# Nanobody mutants against bis(5'-nucleosyl)-tetraphosphatase

The target is bacterial bis(5'-nucleosyl)-tetraphosphatase (symmetrical).

Target sequence: MLYKDIYSFTPTGKIENDIKAFLLKYNKEVTYKHSIRVANEARKIAVKYHVNEEKAAIAGYLHDISAIFPNEDRIVVAEQFGIEILQEEREFPMIIHQKLSKVIAKEIFKVDDEEILNAICCHTTLRKHATKMDLVLFVADKIEWDQNGAPPYLAEVKKGLEKSLEHAAFAYISYLWDRKDKLKVLHPWLEESYWQLKEIVE

Starting nanobody, numbered sequentially: EVQLLESGGGEVQPGGSLRLSCAASGFTLSKYPTHWYRQAPGKQREWVSTIFKRGTTFYAESVKGRFTISRDNAKNTLYLQMSSLRAEDTAVYYCARPDEDDPWFPVWGQGTLVTVKP

Folding the sequences together gives this model.
């Protein structure tokens, strides 16, 4: 089993220290800093929209915890965990990290709250019938992205966030949808989310 | 300037073989996962195969066992060896790598046409 050593990690209960220790063991300091920014943004959004801010912060801290797995290994690691892998995820294994992060959050960090776990599991693609927590984490992650420069969609997401969580999420998903001819994949959860959010916000 | 240039396309009989090449310039091929895609007339682009930095390979089910992805790092060139070709393999074939700034939007090559006669 690849990465068997992750099970030797024992969280102390101080989540910021625990994620730092876990991620730095695999030289993922950039991911650690990104996770802190997303947790802080998720907390702010949660307050604004009356979603549990402590749960939102936890979801933010843990959403990318599977960054320890390089993209090349994610299919094999997911199979070892018994995770269903979609064809689109075989084409673009980066997306699998949302499912892998749920497993690590539950099994290593001992998170049992399904609201947190489900938000983590769809934080990259969203999902059909997304909860408010799903939307909070999704939007926070897109605002505080870990790529170079400002996100090209940032102004539209922030404008949408003035209206609702759904408008913010739709702004990002529409950015991808309008460019789907050039996308690596069109993930079915993202496509389902597009049509559902379109009905809500239009 | 990052460029991907496919070649080796052409006309072939069913059951035949063909090798496609993708010459990379402006970057080191082995530093990126690289992919083959294809697009038949009037259809959506379809993923064919991936080779990762460490050389691990993956294939779409429709080509598994018939196609082999490989690369020559000295020539900075990606290959697709196609065998047991079928009419449904007729398509424009593209190589691709991830964009530096946004992994959702690959850098695409120009494409090379493969025609398998009916």

The structures and binding effects described here may be plausible, but all are computed rather than measured.

## D101T and W104Y

This pair of CDR3 mutations underperforms the starting design in silico. T101 rests against target W145, which D101 only grazes. Y104 keeps the backbone hydrogen bond to target K184 and picks up M94, but loses the tryptophan's contacts with I95, L176 and L190. The smaller ring may fill this hydrophobic pocket less well. The starting design remains the template, the best design so far, on which the next mutant is built.

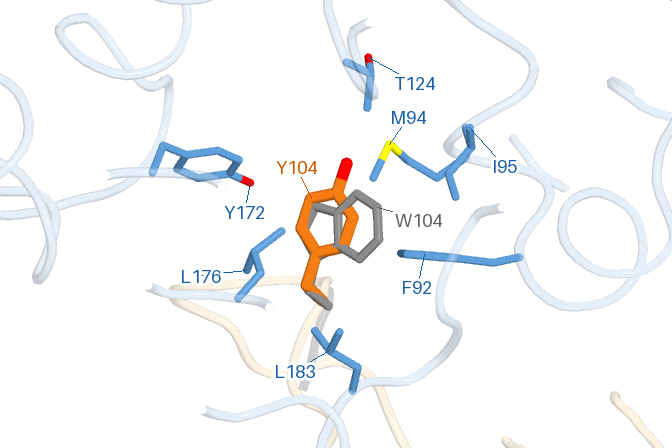
W104Y near target F92, I95 and L176, with the old side chain gray, the new one orange and target residues blue. The close-ups each come from a single predicted structure, whose polar contacts are dashed; the text goes by what most predictions agree on, which may be fewer bonds.

## F58H and P98D

Computed binding goes up with F58H in CDR2 and P98D in CDR3. P98 has no steady partner, whereas D98 forms a salt bridge with target K184, and binder H35 now packs against that lysine too. H58 loosens the phenylalanine's contact with target I75. The new charge pair is the likelier source of the gain, although the mutations are not tested separately. Both enter the template.

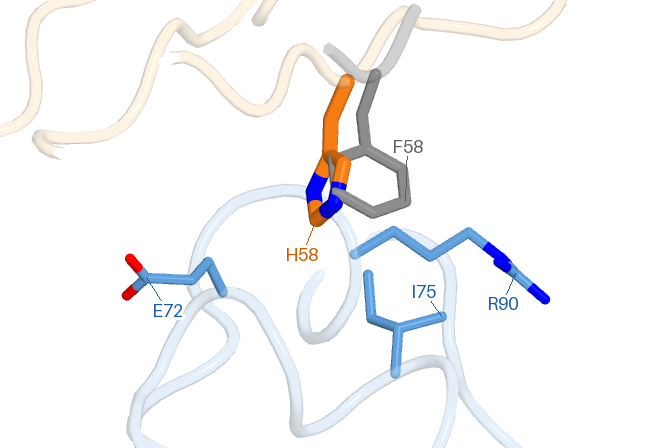
F58H beside target E72, I75 and R90.

## E100D and P106S

Together, these CDR3 mutations leave predicted binding about the same. Either acid at position 100 only brushes target Q147, and S106 gives up the proline's packing against target K184. Nearby contacts shift: binder W108 loses a hydrogen bond to the backbone of target K182, while the backbone of binder P103 gains one to target K184. Such losses and gains may cancel. The template is unchanged.

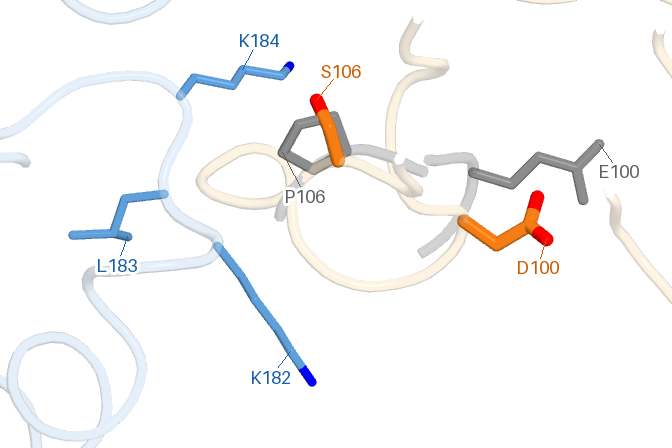
P106S and E100D, with target K182, L183 and K184.

## E100D and D101R

Paired with D101R, also in CDR3, E100D comes out ahead in the prediction. D100 still hardly reaches target Q147, but R101 lies against target W145 and hydrogen bonds to the backbone of N148, both of which D101 only skims. Arginine's length and hydrogen bond donors plausibly suit this target loop better than a short acid does. Both mutations are carried forward.

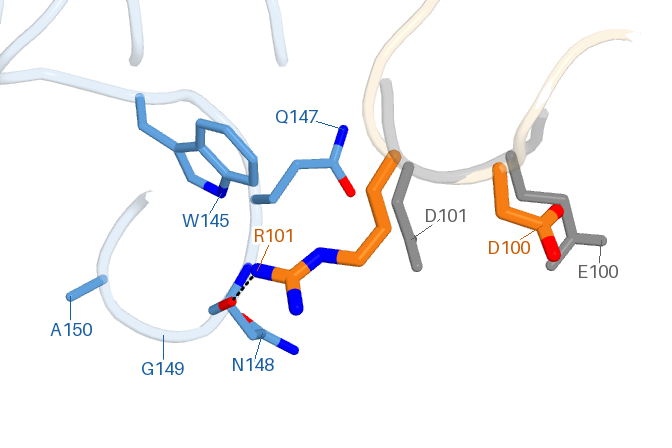
D101R and E100D by the target loop containing W145, N148 and A150.

## H58Q and P106E

Combining H58Q in CDR2 with P106E in CDR3 is predicted to destabilize the complex. Q58 is as loosely engaged as the histidine, and E106 packs against target K184 as the proline does, without forming a salt bridge. However, framework residues R45 and W108 lose their hydrogen bonds to the target backbone at D181 and K182. The rigid proline may help position its surroundings. Neither mutation is kept.

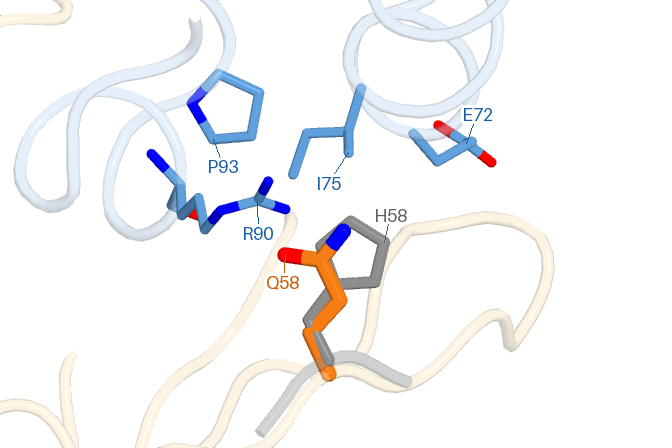
H58Q among target E72, I75, R90 and P93.

## R54Y and T56S

This CDR2 double mutant comes out behind the template in the prediction. R54 forms salt bridges with target E72 and D73, and T56 packs against E72. Their replacements make only glancing contact with that glutamate. A neutral tyrosine cannot pair with the charges on this acidic helix, and serine lacks threonine's methyl group, so either mutation could contribute.

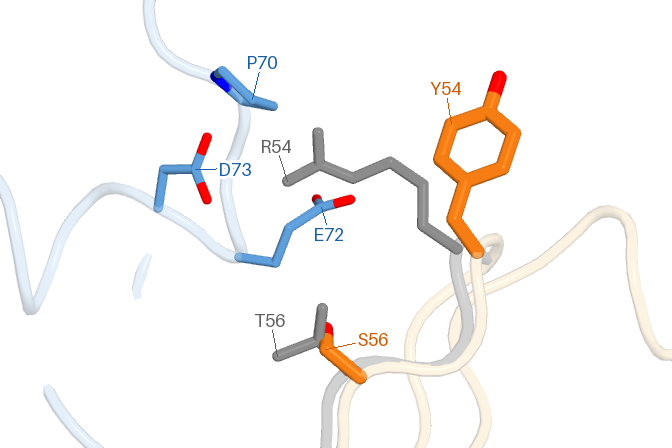
R54Y and T56S facing target P70, E72 and D73.

## D98A and R101S

Computed binding goes down sharply with these CDR3 mutations. A98 loses the salt bridge to target K184 and finds no other steady contact. S101 only skims target W145 and lacks the arginine's hydrogen bond to N148. Removing both polar links at once probably explains the size of the drop, and the template keeps D98 and R101.

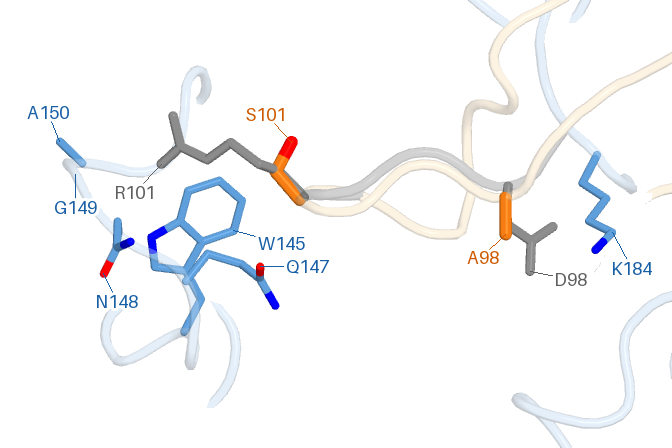
R101S and D98A, with target W145, N148 and K184.

## F52N and F105W

The mutant with F52N in CDR2 and F105W in CDR3 underperforms by a wide margin in silico. F52 packs against target N71 and E72, whereas N52 scarcely reaches E72. Its neighbour R54 also loses the salt bridge to target D73. W105 touches the same target residues as F105, so the visible losses lie mainly in CDR2, though tryptophan's extra bulk may also carry a cost.

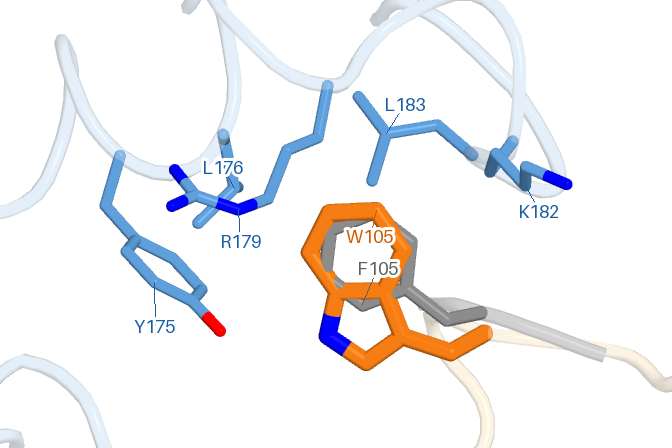
F105W against target Y175, L176, R179, K182 and L183.

## D98R and F105I

These CDR3 mutations put the design far behind in the prediction. No reliable bound arrangement emerges, so new contacts cannot explain the result. In the template, D98 pairs with target K184, and an arginine there could repel the lysine. Isoleucine, branched close to the backbone, might also fit poorly where F105 lies against target Y175 and L183. The template stands.

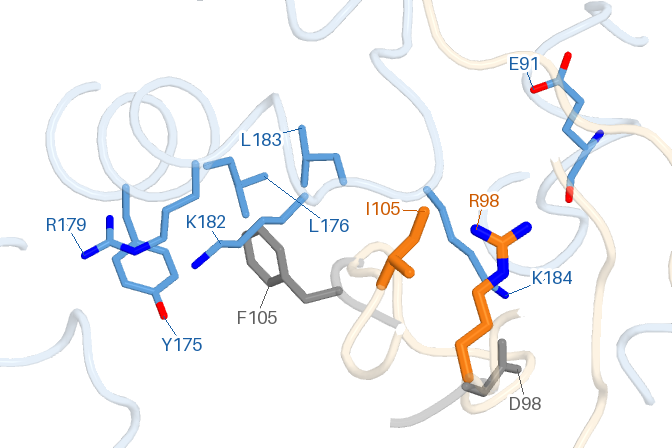
F105I and D98R laid onto the template's pose, with target Y175, L183 and K184.

## F52P and P103L

Together, F52P in CDR2 and P103L in CDR3 are predicted to destabilize the complex severely. L103 keeps the proline's contacts with target F92 and M94. P52, however, loses steady contact with the target, binder R54 and T56 stop packing against target E72, and the salt bridge to D73 disappears. This suggests that the F52 ring helps seat its whole loop on the acidic helix.

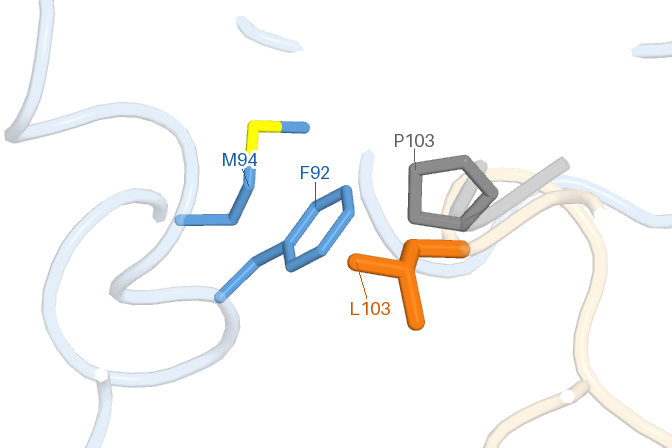
P103L next to target F92 and M94.

## F52S and D98L

With F52S in CDR2 and D98L in CDR3, computed binding falls steeply. The modelled complex is too uncertain to read contacts from. On chemical grounds, serine offers little to replace the ring that covers target N71 and E72, and leucine cannot form a salt bridge with target K184. Both mutations are dropped.

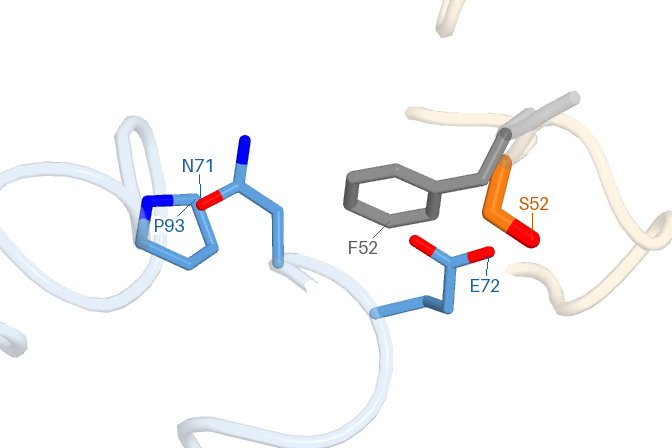
F52S near target N71, E72 and P93.

## F105Y and P106K

These adjacent CDR3 mutations greatly underperform the template in silico. The new hydroxyl of Y105 hydrogen bonds to the backbone of target L176, but the ring loses its packing against Y175. K106 still lies against target K184, now placing like charges together. Binder R45 and R101 also lose hydrogen bonds to the target backbone. New contacts, including those between binder Y37 and target E91, apparently do not compensate.

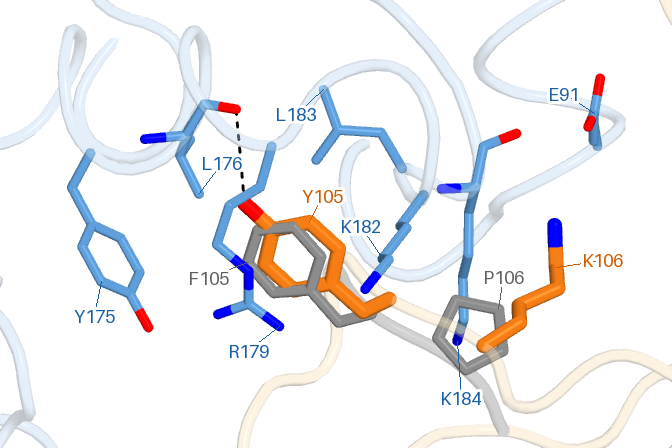
F105Y and P106K, with target E91, Y175, L176 and K184.

## H58F and F105L

Restoring phenylalanine in CDR2 while placing leucine in CDR3 is predicted to stabilize the complex. F58 packs against target I75, which the histidine only grazes. L105 gives up target L176 but retains Y175, R179, K182 and L183. Framework Y37 now packs against target K184 and hydrogen bonds to its backbone, although binder R45 and R101 lose their bonds to target D181 and N148.

Better hydrophobic contact at position 58, an easier fit at 105, or both could account for the gain. This mutant becomes the template.

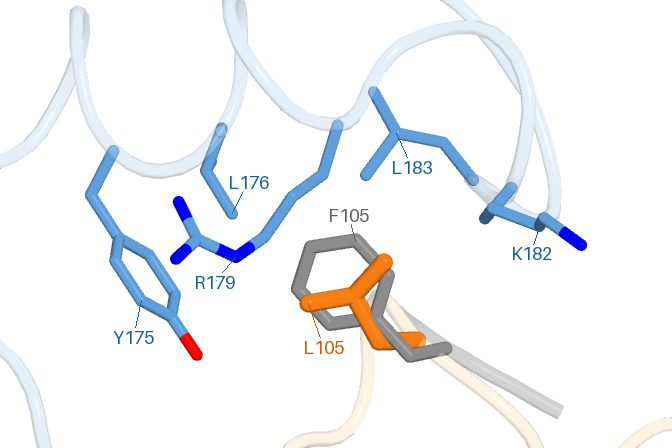
F105L alongside target Y175, L176, R179, K182 and L183.

## R101S and W104M

Against the new template, this CDR3 pair comes out behind in the prediction. In that template, W104 contacts target F92, I95, T124, T125, L176, H187 and L190, and hydrogen bonds to Y172. M104 retains only F92, L176 and the backbone bond to target K184, so it seems to fill the pocket incompletely. S101 trades the arginine's hydrogen bond, now to target A150, for one from its own backbone to target W145.

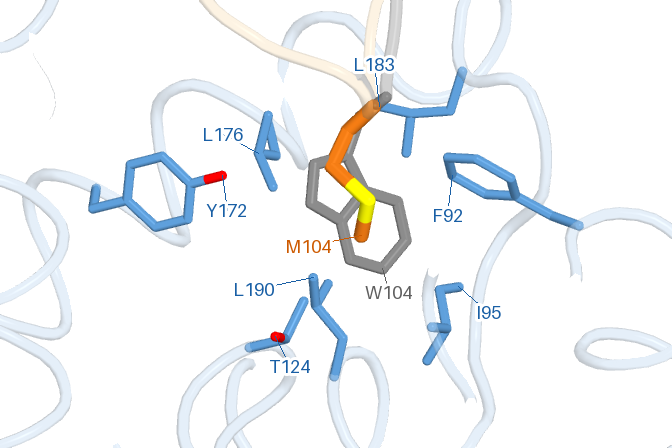
W104M among target F92, I95, Y172, L176 and L190.

## D100I and W104D

A large drop in computed binding follows these CDR3 mutations. I100 gains a backbone hydrogen bond to target Q147, which D100 merely brushes. D104 keeps the backbone bond to target K184, but its packing shrinks to L176 alone. A small charged group in a largely hydrophobic pocket probably leaves empty space and pays a penalty for shedding water.

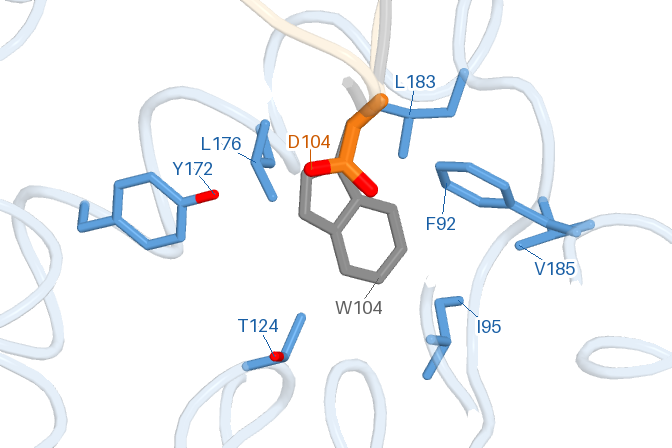
W104D surrounded by target F92, I95, Y172 and L176.

## R54S and D98R

The combination of R54S in CDR2 and D98R in CDR3 strongly underperforms in silico. S54 hydrogen bonds to target E72 but loses the salt bridges with E72 and D73. R98 hydrogen bonds to target Q147 in place of the aspartate's pairing with K184. At these sites, hydrogen bonds appear to be a poor exchange for complementary charges.

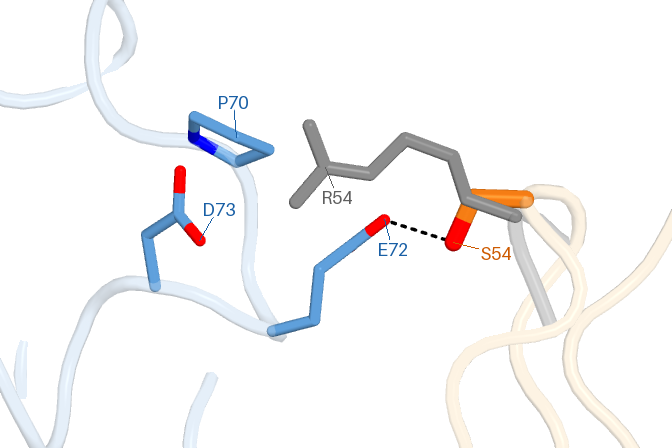
R54S opposite target P70, E72 and D73.

## F58M and D98S

Computed binding goes down with F58M in CDR2 and D98S in CDR3. M58 preserves the contact with target I75 and adds P93. S98 still engages target K184, through packing and a hydrogen bond instead of a salt bridge. This partial substitute may explain why the loss is milder than in mutants with alanine, leucine or arginine here, though their accompanying mutations differ.

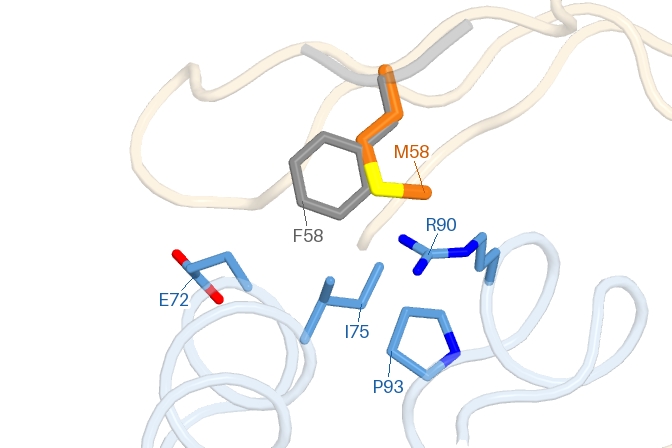
F58M with target E72, I75, R90 and P93.

## P103E and L105N

These polar replacements in CDR3 are predicted to destabilize the complex. E103 rests against target M94 just as the proline does. N105 loses the leucine's packing and only skims target K182 and L183, while binder W104 and Y37 lose their hydrogen bonds to target Y172 and K184. Asparagine is probably too polar for this patch. Neither mutation is carried forward.

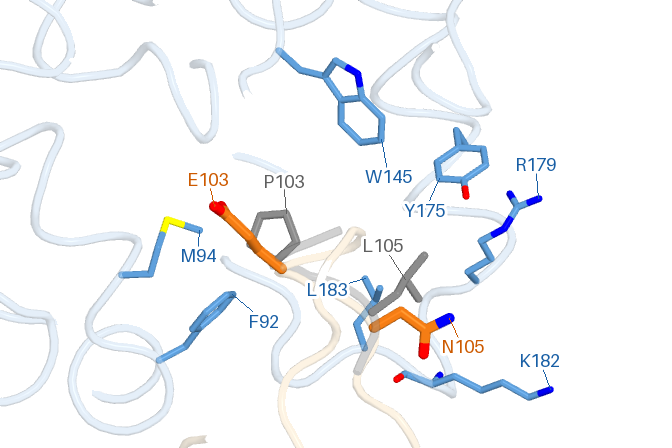
L105N and P103E, with target M94, Y175, K182 and L183.

## The design with P98D, E100D, D101R and F105L

The best design overall is the template formed by H58F and F105L. It far outperforms the starting nanobody in silico, and its interface is predicted with confidence. Because position 58 returns to phenylalanine, all four net mutations lie in CDR3.

Final sequence: EVQLLESGGGEVQPGGSLRLSCAASGFTLSKYPTHWYRQAPGKQREWVSTIFKRGTTFYAESVKGRFTISRDNAKNTLYLQMSSLRAEDTAVYYCARDDDRDPWLPVWGQGTLVTVKP

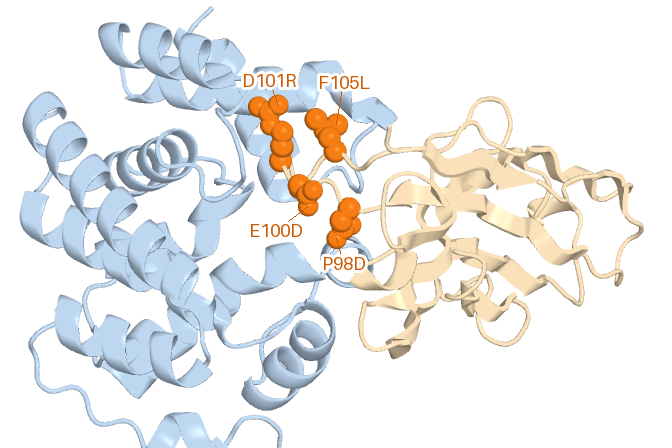
The whole final complex, with the target pale blue, the binder pale orange and side chains that differ from the start as orange spheres.

## What this target wants from a binder

Since the mutations come in pairs, preferences at single positions are inferences. In CDR3, the predictions favor tryptophan at 104 to fill the pocket lined by target F92, I95 and L176, and aspartate at 98 to pair with target K184. Around these, they favor a medium-sized hydrophobic residue such as leucine at 105, arginine at 101 to reach the target loop from W145 to A150, and retaining the prolines at 103 and 106, although serine appears tolerated at 106.

In CDR2, the predictions favor phenylalanine at 52 and arginine at 54 against the helix bearing target E72 and D73. Position 58 seems more permissive, with phenylalanine a good match for target I75. The changes to avoid, by these predictions, are shrinking 52 or 104, removing the charge at 54 or 98, placing a positive charge at 98 or either charge at 106, and making 105 polar or bulkier.